The target, a DNA-binding MarR family transcriptional regulator from Alphaproteobacteria: MASQQKTSRKAAAAAIRRPQARAANGRAHAGDAGDDIGLDALVGHAGYAVRRFQLWIFQDFIKTLATVDIRPTQYSVMTVIGANPGLSQMAVAKRLGIERARLVHLLDSLEERDFVSRIPSATDRRSHALHLTARGRSALAQFKRLAAEHERHVADKIGKDNRERLLQILACFT

The starting design, a 77-residue minibinder: MEIVSIPREDFKIMRFYHDFMAMMLGGKEAKLILKADKLFDGAMKKNKNNEDGMIYISKDDLDKIISIMDFFEEKLL

This is the structural model for those sequences.
Amino acid sequence: MASQQKTSRKAAAAAIRRPQARAANGRAHAGDAGDDIGLDALVGHAGYAVRRFQLWIFQDFIKTLATVDIRPTQYSVMTVIGANPGLSQMAVAKRLGIERARLVHLLDSLEERDFVSRIPSATDRRSHALHLTARGRSALAQFKRLAAEHERHVADKIGKDNRERLLQILACFT
Amino acid sequence: MEIVSIPREDFKIMRFYHDFMAMMLGGKEAKLILKADKLFDGAMKKNKNNEDGMIYISKDDLDKIISIMDFFEEKLL
């Protein structure tokens, strides 16, 4: 009854960066080879392996793309706008399956950073024609280069062929 | 109002994870996604000039973010 606080169950938000509780730490039950505690008992468990991979890949992605500081949803929005200059906000929202109010919020952030410009439509005053700025085009290009660098880090870590196999396997969950 | 602190990089990881979950929800839960977007972005903005590498956020706001993210994780299972 006293612990309805969700954060106490997960510890502070810093605990989100460090998985906890997920690992039952089978090493405590398995053996005494000091370097193999939870690792030996958990290595064969897909869920543990996926969690370790998630932590590594998020850390590498954020670190590699740090200078651009663009989230994947923002990248998707900028990509559609860049490929289709002059689209309305409604058309972008529909194309990406993003709720209209959320897209307005994302566009406010991108405009504040001078990545996107909104120009009132001559045919519909409540509508805006969307364009990338020069700074926005540069940021998008940099994101693409850094994202490719991140994927090279993944290939370096697990092997190029294994990376391709992993993507094929993970496609089963879409 | 209770204020808590979180390393800036940890907060950015949380925001990144939220963004991925929002993409996987495929347009579902749009109001909650937007609420969390605003809480994250508001906290980043309020703390953009902090030089100690920390995000200071009210416990209430952090609790809302975590509750929303927990709900999304449960829904995506």

The site combined a hydrophobic patch with a charged flank. Binder helix 1 lay across target Phe58, Phe61, Ile62 and Pro72 and reached target Asp69, Arg71, Thr73 and Arg102. Helix 2 ran along target Arg102, His105 and Glu112, while helix 3 met the target's N-terminal end. All structures and binding effects described here were predicted by computation, not measured.

The first variant was p.Met23Gln/p.Ser67Asp. Binder Met23, in helix 1, had rested against target Pro72, while Ser67, in helix 3, had no lasting contact. With these edits, engagement with the target was predicted to be preserved, and the starting design remained the best design so far. The binder shifted, but its Gln23 still lay against Pro72, probably because glutamine has about the reach of methionine.

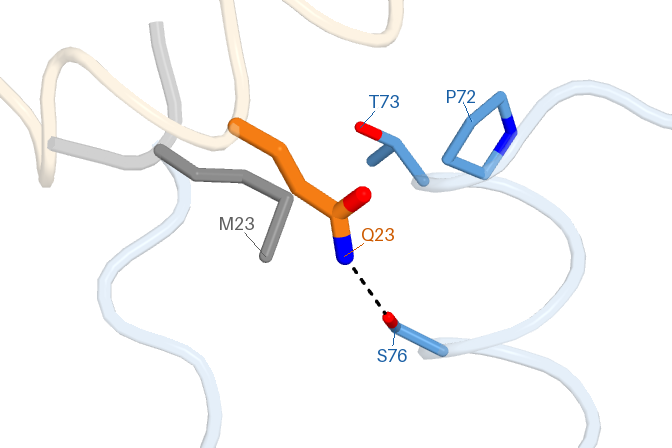
The p.Met23Gln edit, with the old side chain in gray, the new one in orange, and target Pro72, Thr73 and Ser76 in blue. Throughout, dashed lines are the polar contacts of just the one model drawn; a bond that most other predictions lack is treated as absent in the text.

The edit p.Asp19Thr replaced a helix 1 aspartate that had touched target Arg71, hydrogen-bonded to the backbone and side chain of target Thr73, and formed a salt bridge with target Arg102. This binder was predicted to be a far weaker hit than the best design so far and was dropped. It could not be placed on the target with confidence. Threonine is neutral and shorter in reach, so it presumably could not reproduce the carboxylate's network.

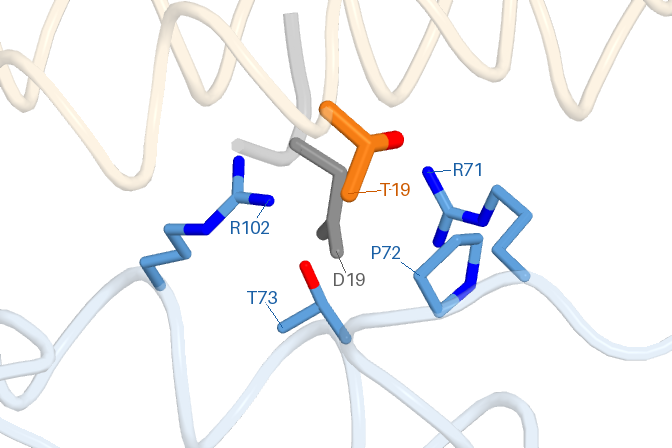
The p.Asp19Thr edit beside target Arg71, Pro72, Thr73 and Arg102.

In p.Ile13Ala/p.Tyr17Lys/p.Phe20Met, all the edits fell in helix 1, where Ile13 had touched target Ile62 and both aromatic residues had leaned on target Phe58. The computed binding call was essentially no change, and the variant was not kept. In a shifted pose, binder Met20 spread over target Phe58, Phe61, Ile62 and Pro72, and binder Lys17 met Ile62, which Ala13 only grazed. Gains and losses in packing may have cancelled.

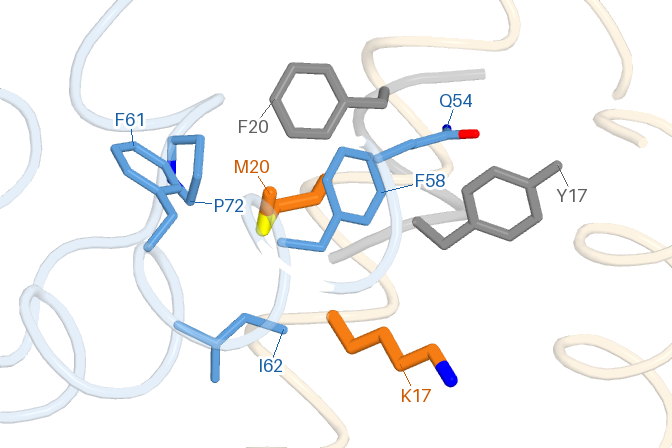
The p.Phe20Met and p.Tyr17Lys edits among target Gln54, Phe58, Phe61, Ile62 and Pro72.

Next came p.Ile6Trp/p.Ile13Glu/p.Asp19Tyr. Binder Ile6, in strand 1, had no stable partner, Ile13 had contacted target Ile62, and Asp19 had bonded to target Thr73 and Arg102. Against the target, this form was predicted to perform far worse than the best design so far, and it was discarded. No reliable pose emerged. Losing the Asp19 carboxylate again was a plausible cause, although a charge beside Ile62 or the bulky tryptophan could also have contributed.

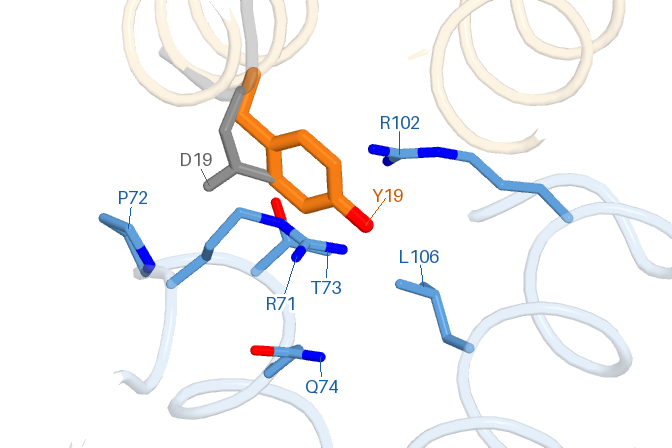
The p.Asp19Tyr edit, with the variant laid onto the earlier design's pose, near target Arg71, Thr73 and Arg102.

The edit p.Lys12Arg changed a helix 1 lysine that had only brushed target Ile62 and Asp69. With arginine there, engagement was expected to stay about the same, so the starting design stood. The pose moved, and binder Arg12 formed a salt bridge with Asp69. That pairing brought no evident benefit, perhaps because charged groups must give up favorable contacts with water to meet.

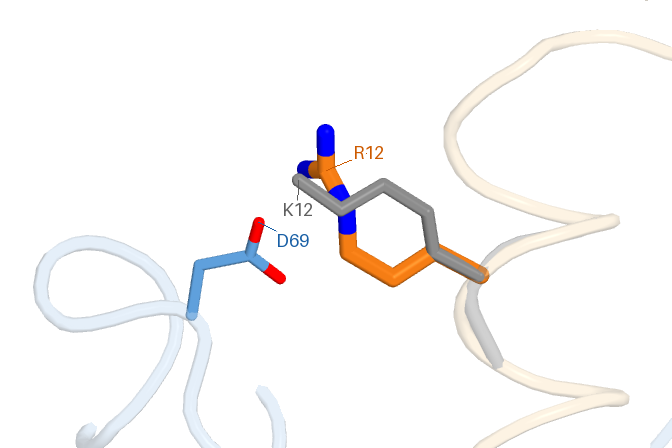
The p.Lys12Arg edit and target Asp69, with the old binder laid onto the new pose.

In helix 2, p.Asp37Gln/p.Lys45Arg altered residues that had formed salt bridges, Asp37 with target Arg102 and Lys45 with target Glu112. The resulting binder was a weaker predicted hit than the best design so far and was set aside. As the pose shifted, binder Gln37 hydrogen-bonded to Arg102 and touched target Leu106, binder Arg45 found no lasting partner, and binder Asp41 lost its hydrogen bond to target His105. Poorer charge pairing was the likely cost, though neither edit was tested alone.

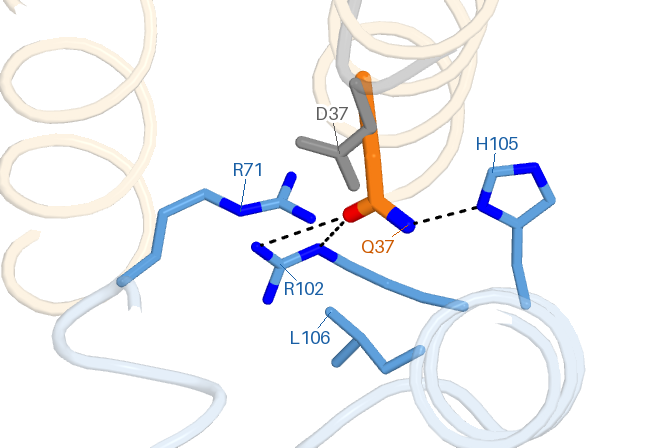
The p.Asp37Gln edit with target Arg71, Arg102, His105 and Leu106.

The variant p.Leu34Val/p.Ser67Asp shortened a helix 2 leucine that had lain against target Ala101 and His105, and again replaced the noncontacting binder Ser67. The predicted binding call was a loss, and neither edit was retained. Binder Val34 touched target Arg102 instead, and the altered pose added a backbone hydrogen bond between binder Gly27 and target Gly97. Since p.Ser67Asp had appeared in a neutral variant and still made no steady contact, the likelier cause was valine, which has less reach than leucine and suits helices less well.

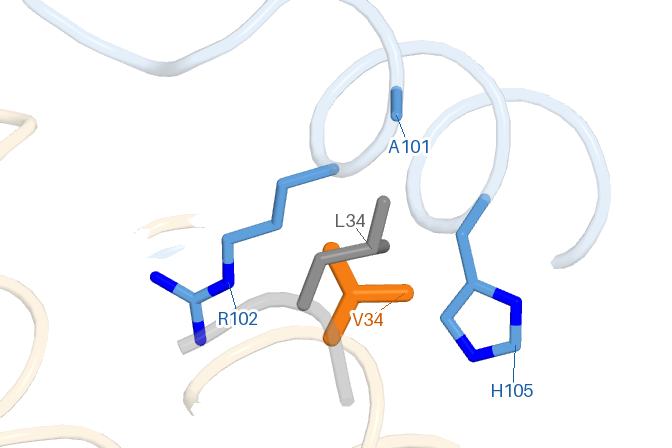
The p.Leu34Val edit next to target Ala101, Arg102 and His105.

The edit p.Lys48Arg fell in a binder loop, where the lysine had made no persistent contact. This form was modelled to perform on a par with the best design so far and was not taken up. The binder shifted, and its Arg48 only skimmed target Glu112, suggesting a position too peripheral for this conservative change to matter.

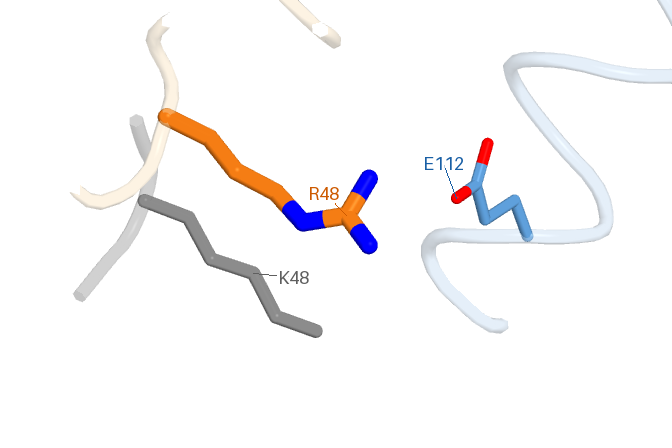
The p.Lys48Arg edit near target Glu112.

The variant p.Tyr17Lys/p.Phe20Met replaced the helix 1 aromatics at those positions, both of which had rested on target Phe58, and left binder Ile13 in place. With this pair, engagement was predicted to be enhanced, and the variant became the best design so far. Binder Lys17 lay against target Ile16 and Ile62 and hydrogen-bonded to the Ile16 backbone, while binder Met20 covered target Phe58, Phe61 and Ile62. The new pose also brought binder Phe16 against target Leu65, Ala66 and Arg71. Flexible chains may have fitted the patch better than rigid rings, though the credit could not be divided between them. The earlier variant containing this pair differed only by p.Ile13Ala, so alanine had apparently erased the gain.

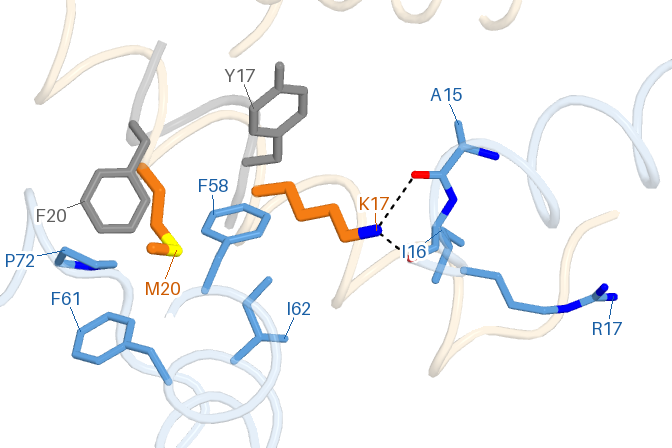
The p.Tyr17Lys and p.Phe20Met edits with target Ile16, Phe58, Phe61 and Ile62.

On that background, p.Glu9Tyr/p.Ile13Val/p.Phe16Asn changed more of helix 1. Binder Glu9 had lacked a steady contact, Ile13 had touched target Ile62, and Phe16 had sat among target Phe61, Ile62, Leu65, Ala66, Arg71 and Pro72. This binder was predicted to be a stronger hit and took over as the best design so far. Its Tyr9 hydrogen-bonded to the backbone of target Lys63 and lay against that residue, Ala66 and Thr67. Binder Val13 stayed on Ile62, and Asn16 hydrogen-bonded to the Ile62 backbone while still touching Pro72. The pose shifted, letting binder Lys12 bond to the Ala66 backbone. These new bonds may have outweighed the lost phenylalanine packing, but no single edit was isolated.

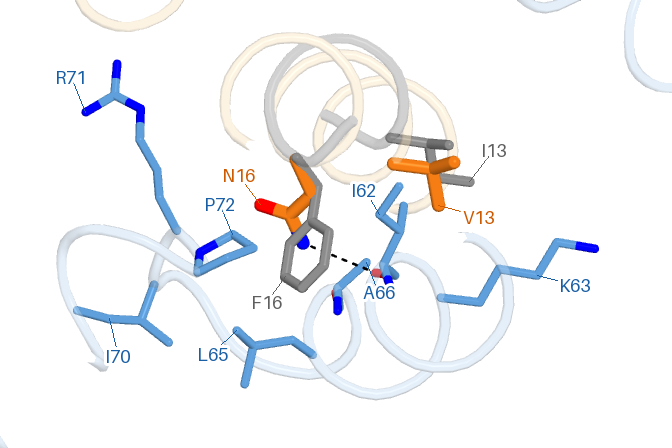
The p.Phe16Asn and p.Ile13Val edits among target Ile62, Lys63, Ala66 and Pro72.

The edit p.Asp19Val replaced the binder aspartate that now nestled against target Arg71, Pro72 and Thr73, still bonded to Thr73 and Arg102. The computed binding call was a large loss, and aspartate stayed. The variant had no trustworthy pose. Valine's side chain offers neither charge nor hydrogen bonds, and the missing carboxylate was the simplest explanation shared with the threonine and tyrosine variants.

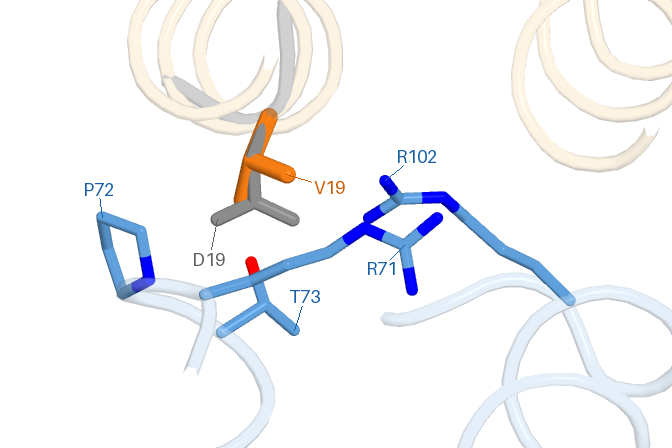
The p.Asp19Val edit, with the variant laid onto the earlier design's pose, beside target Arg71, Pro72, Thr73 and Arg102.

The variant p.Met20Trp/p.Asp41Trp put tryptophan into helices 1 and 2. Binder Met20 had contacted target Phe58, Ile62 and Pro72, while binder Asp41 had a salt bridge with target Arg71 and a hydrogen bond to target His105. This form was predicted to perform worse than the best design so far and was left behind. Trp20 touched only Phe58, Trp41 merely leaned on His105, and the displaced binder lost its Lys12 bond to target Ala66. Excess bulk on the patch, loss of an acidic partner for Arg71, or both could have been responsible.

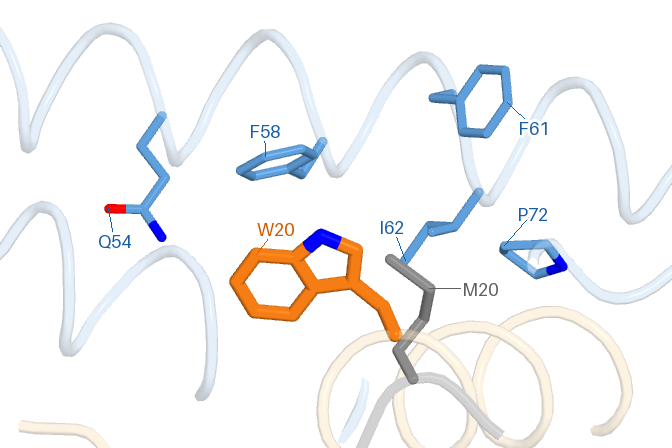
The p.Met20Trp edit amid target Gln54, Phe58, Phe61, Ile62 and Pro72.

The edit p.Lys12Arg then returned, this time replacing a lysine that lay against target Ala66 and hydrogen-bonded to its backbone. With arginine in this setting, engagement was expected to be enhanced, making this the best design so far. In an adjusted pose, binder Arg12 kept the Ala66 interactions and extended across target Val68 and Asp69. The same edit had been neutral in the starting design, so the intervening helix 1 edits had probably positioned it to use its broader guanidinium group.

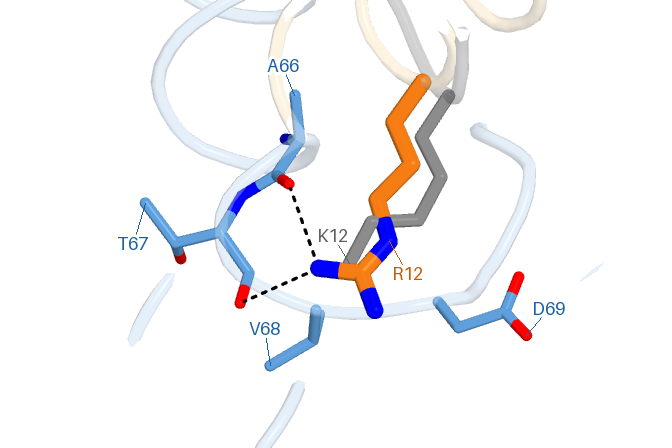
The p.Lys12Arg edit alongside target Ala66, Thr67, Val68 and Asp69.

Also in helix 1, p.Val13Thr/p.Arg15Lys changed a valine that had touched target Ile62 and an arginine that had paired with target Asp69 while lying against the like-charged target Arg71. The predicted binding call was about no change, and the edits were not carried forward. Binder Lys15 reproduced the arginine's contacts, Thr13 only grazed target Ile62 and Ala66, and binder Met44 gained contact with Asp69. Keeping the charge at position 15 and the branched shape at 13 may have been enough.

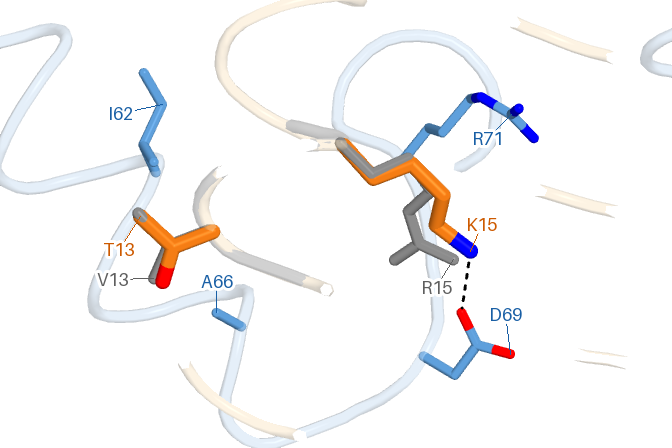
The p.Arg15Lys and p.Val13Thr edits, with the old binder laid onto the new pose, near target Ile62, Ala66, Asp69 and Arg71.

The edit p.Ile66Leu altered a helix 3 residue that had rested on target Ala11. Against the target, this form was predicted to perform on a par with the best design so far, so isoleucine remained. Binder Leu66 touched target Arg9 instead, suggesting that this edge of the site tolerated either shape.

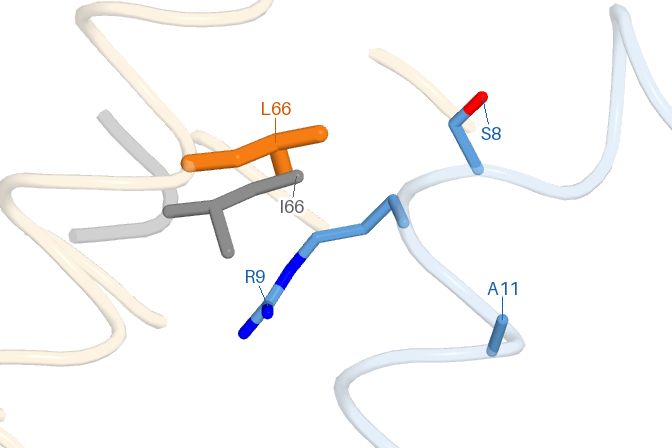
The p.Ile66Leu edit by target Ser8, Arg9 and Ala11.

The best design overall carried p.Glu9Tyr/p.Lys12Arg/p.Ile13Val/p.Phe16Asn/p.Tyr17Lys/p.Phe20Met. It was predicted to bind far better than the starting design, with a confidently modelled interface.

Its sequence: MEIVSIPRYDFRVMRNKHDMMAMMLGGKEAKLILKADKLFDGAMKKNKNNEDGMIYISKDDLDKIISIMDFFEEKLL

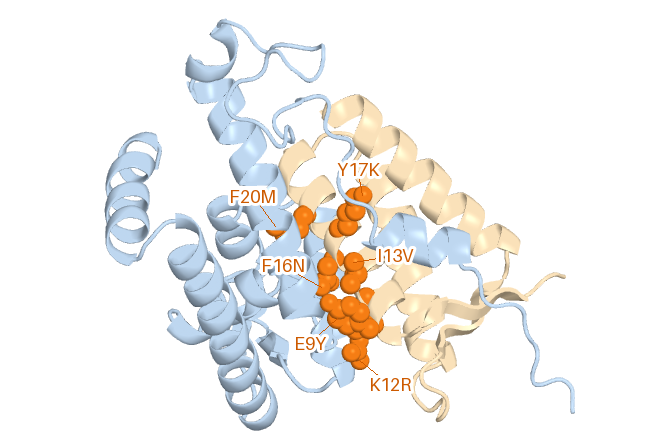
The whole final complex, with the target in pale blue, the binder in pale orange, and side chains that differ from the start as orange spheres.

Above all, the predictions favored aspartate at binder position 19, bonded to target Thr73 and Arg102; every variant without it fared far worse. On the hydrophobic patch around target Phe58 and Ile62, they favored the flexible binder pair Lys17 and Met20 over the original aromatics, with something larger than alanine at position 13. Binder Tyr9, Val13 and Asn16 were favored as a set, with Arg12 helping once the other helix 1 edits were present. Together these offered hydrogen bonds to the target backbone at Ile62, Lys63 and Ala66. Either arginine or lysine at binder position 15 could pair with target Asp69.

On helix 2, the predictions favored keeping Leu34 against target His105, Asp37 and Asp41 facing the basic surface of target Arg71 and Arg102, and Lys45 opposite target Glu112, although the evidence for each came from combined edits. They argued against neutralizing those acids, shortening Leu34, or placing tryptophans at positions 20 and 41 together, and showed little to gain from the conservative edits at binder positions 48 and 66.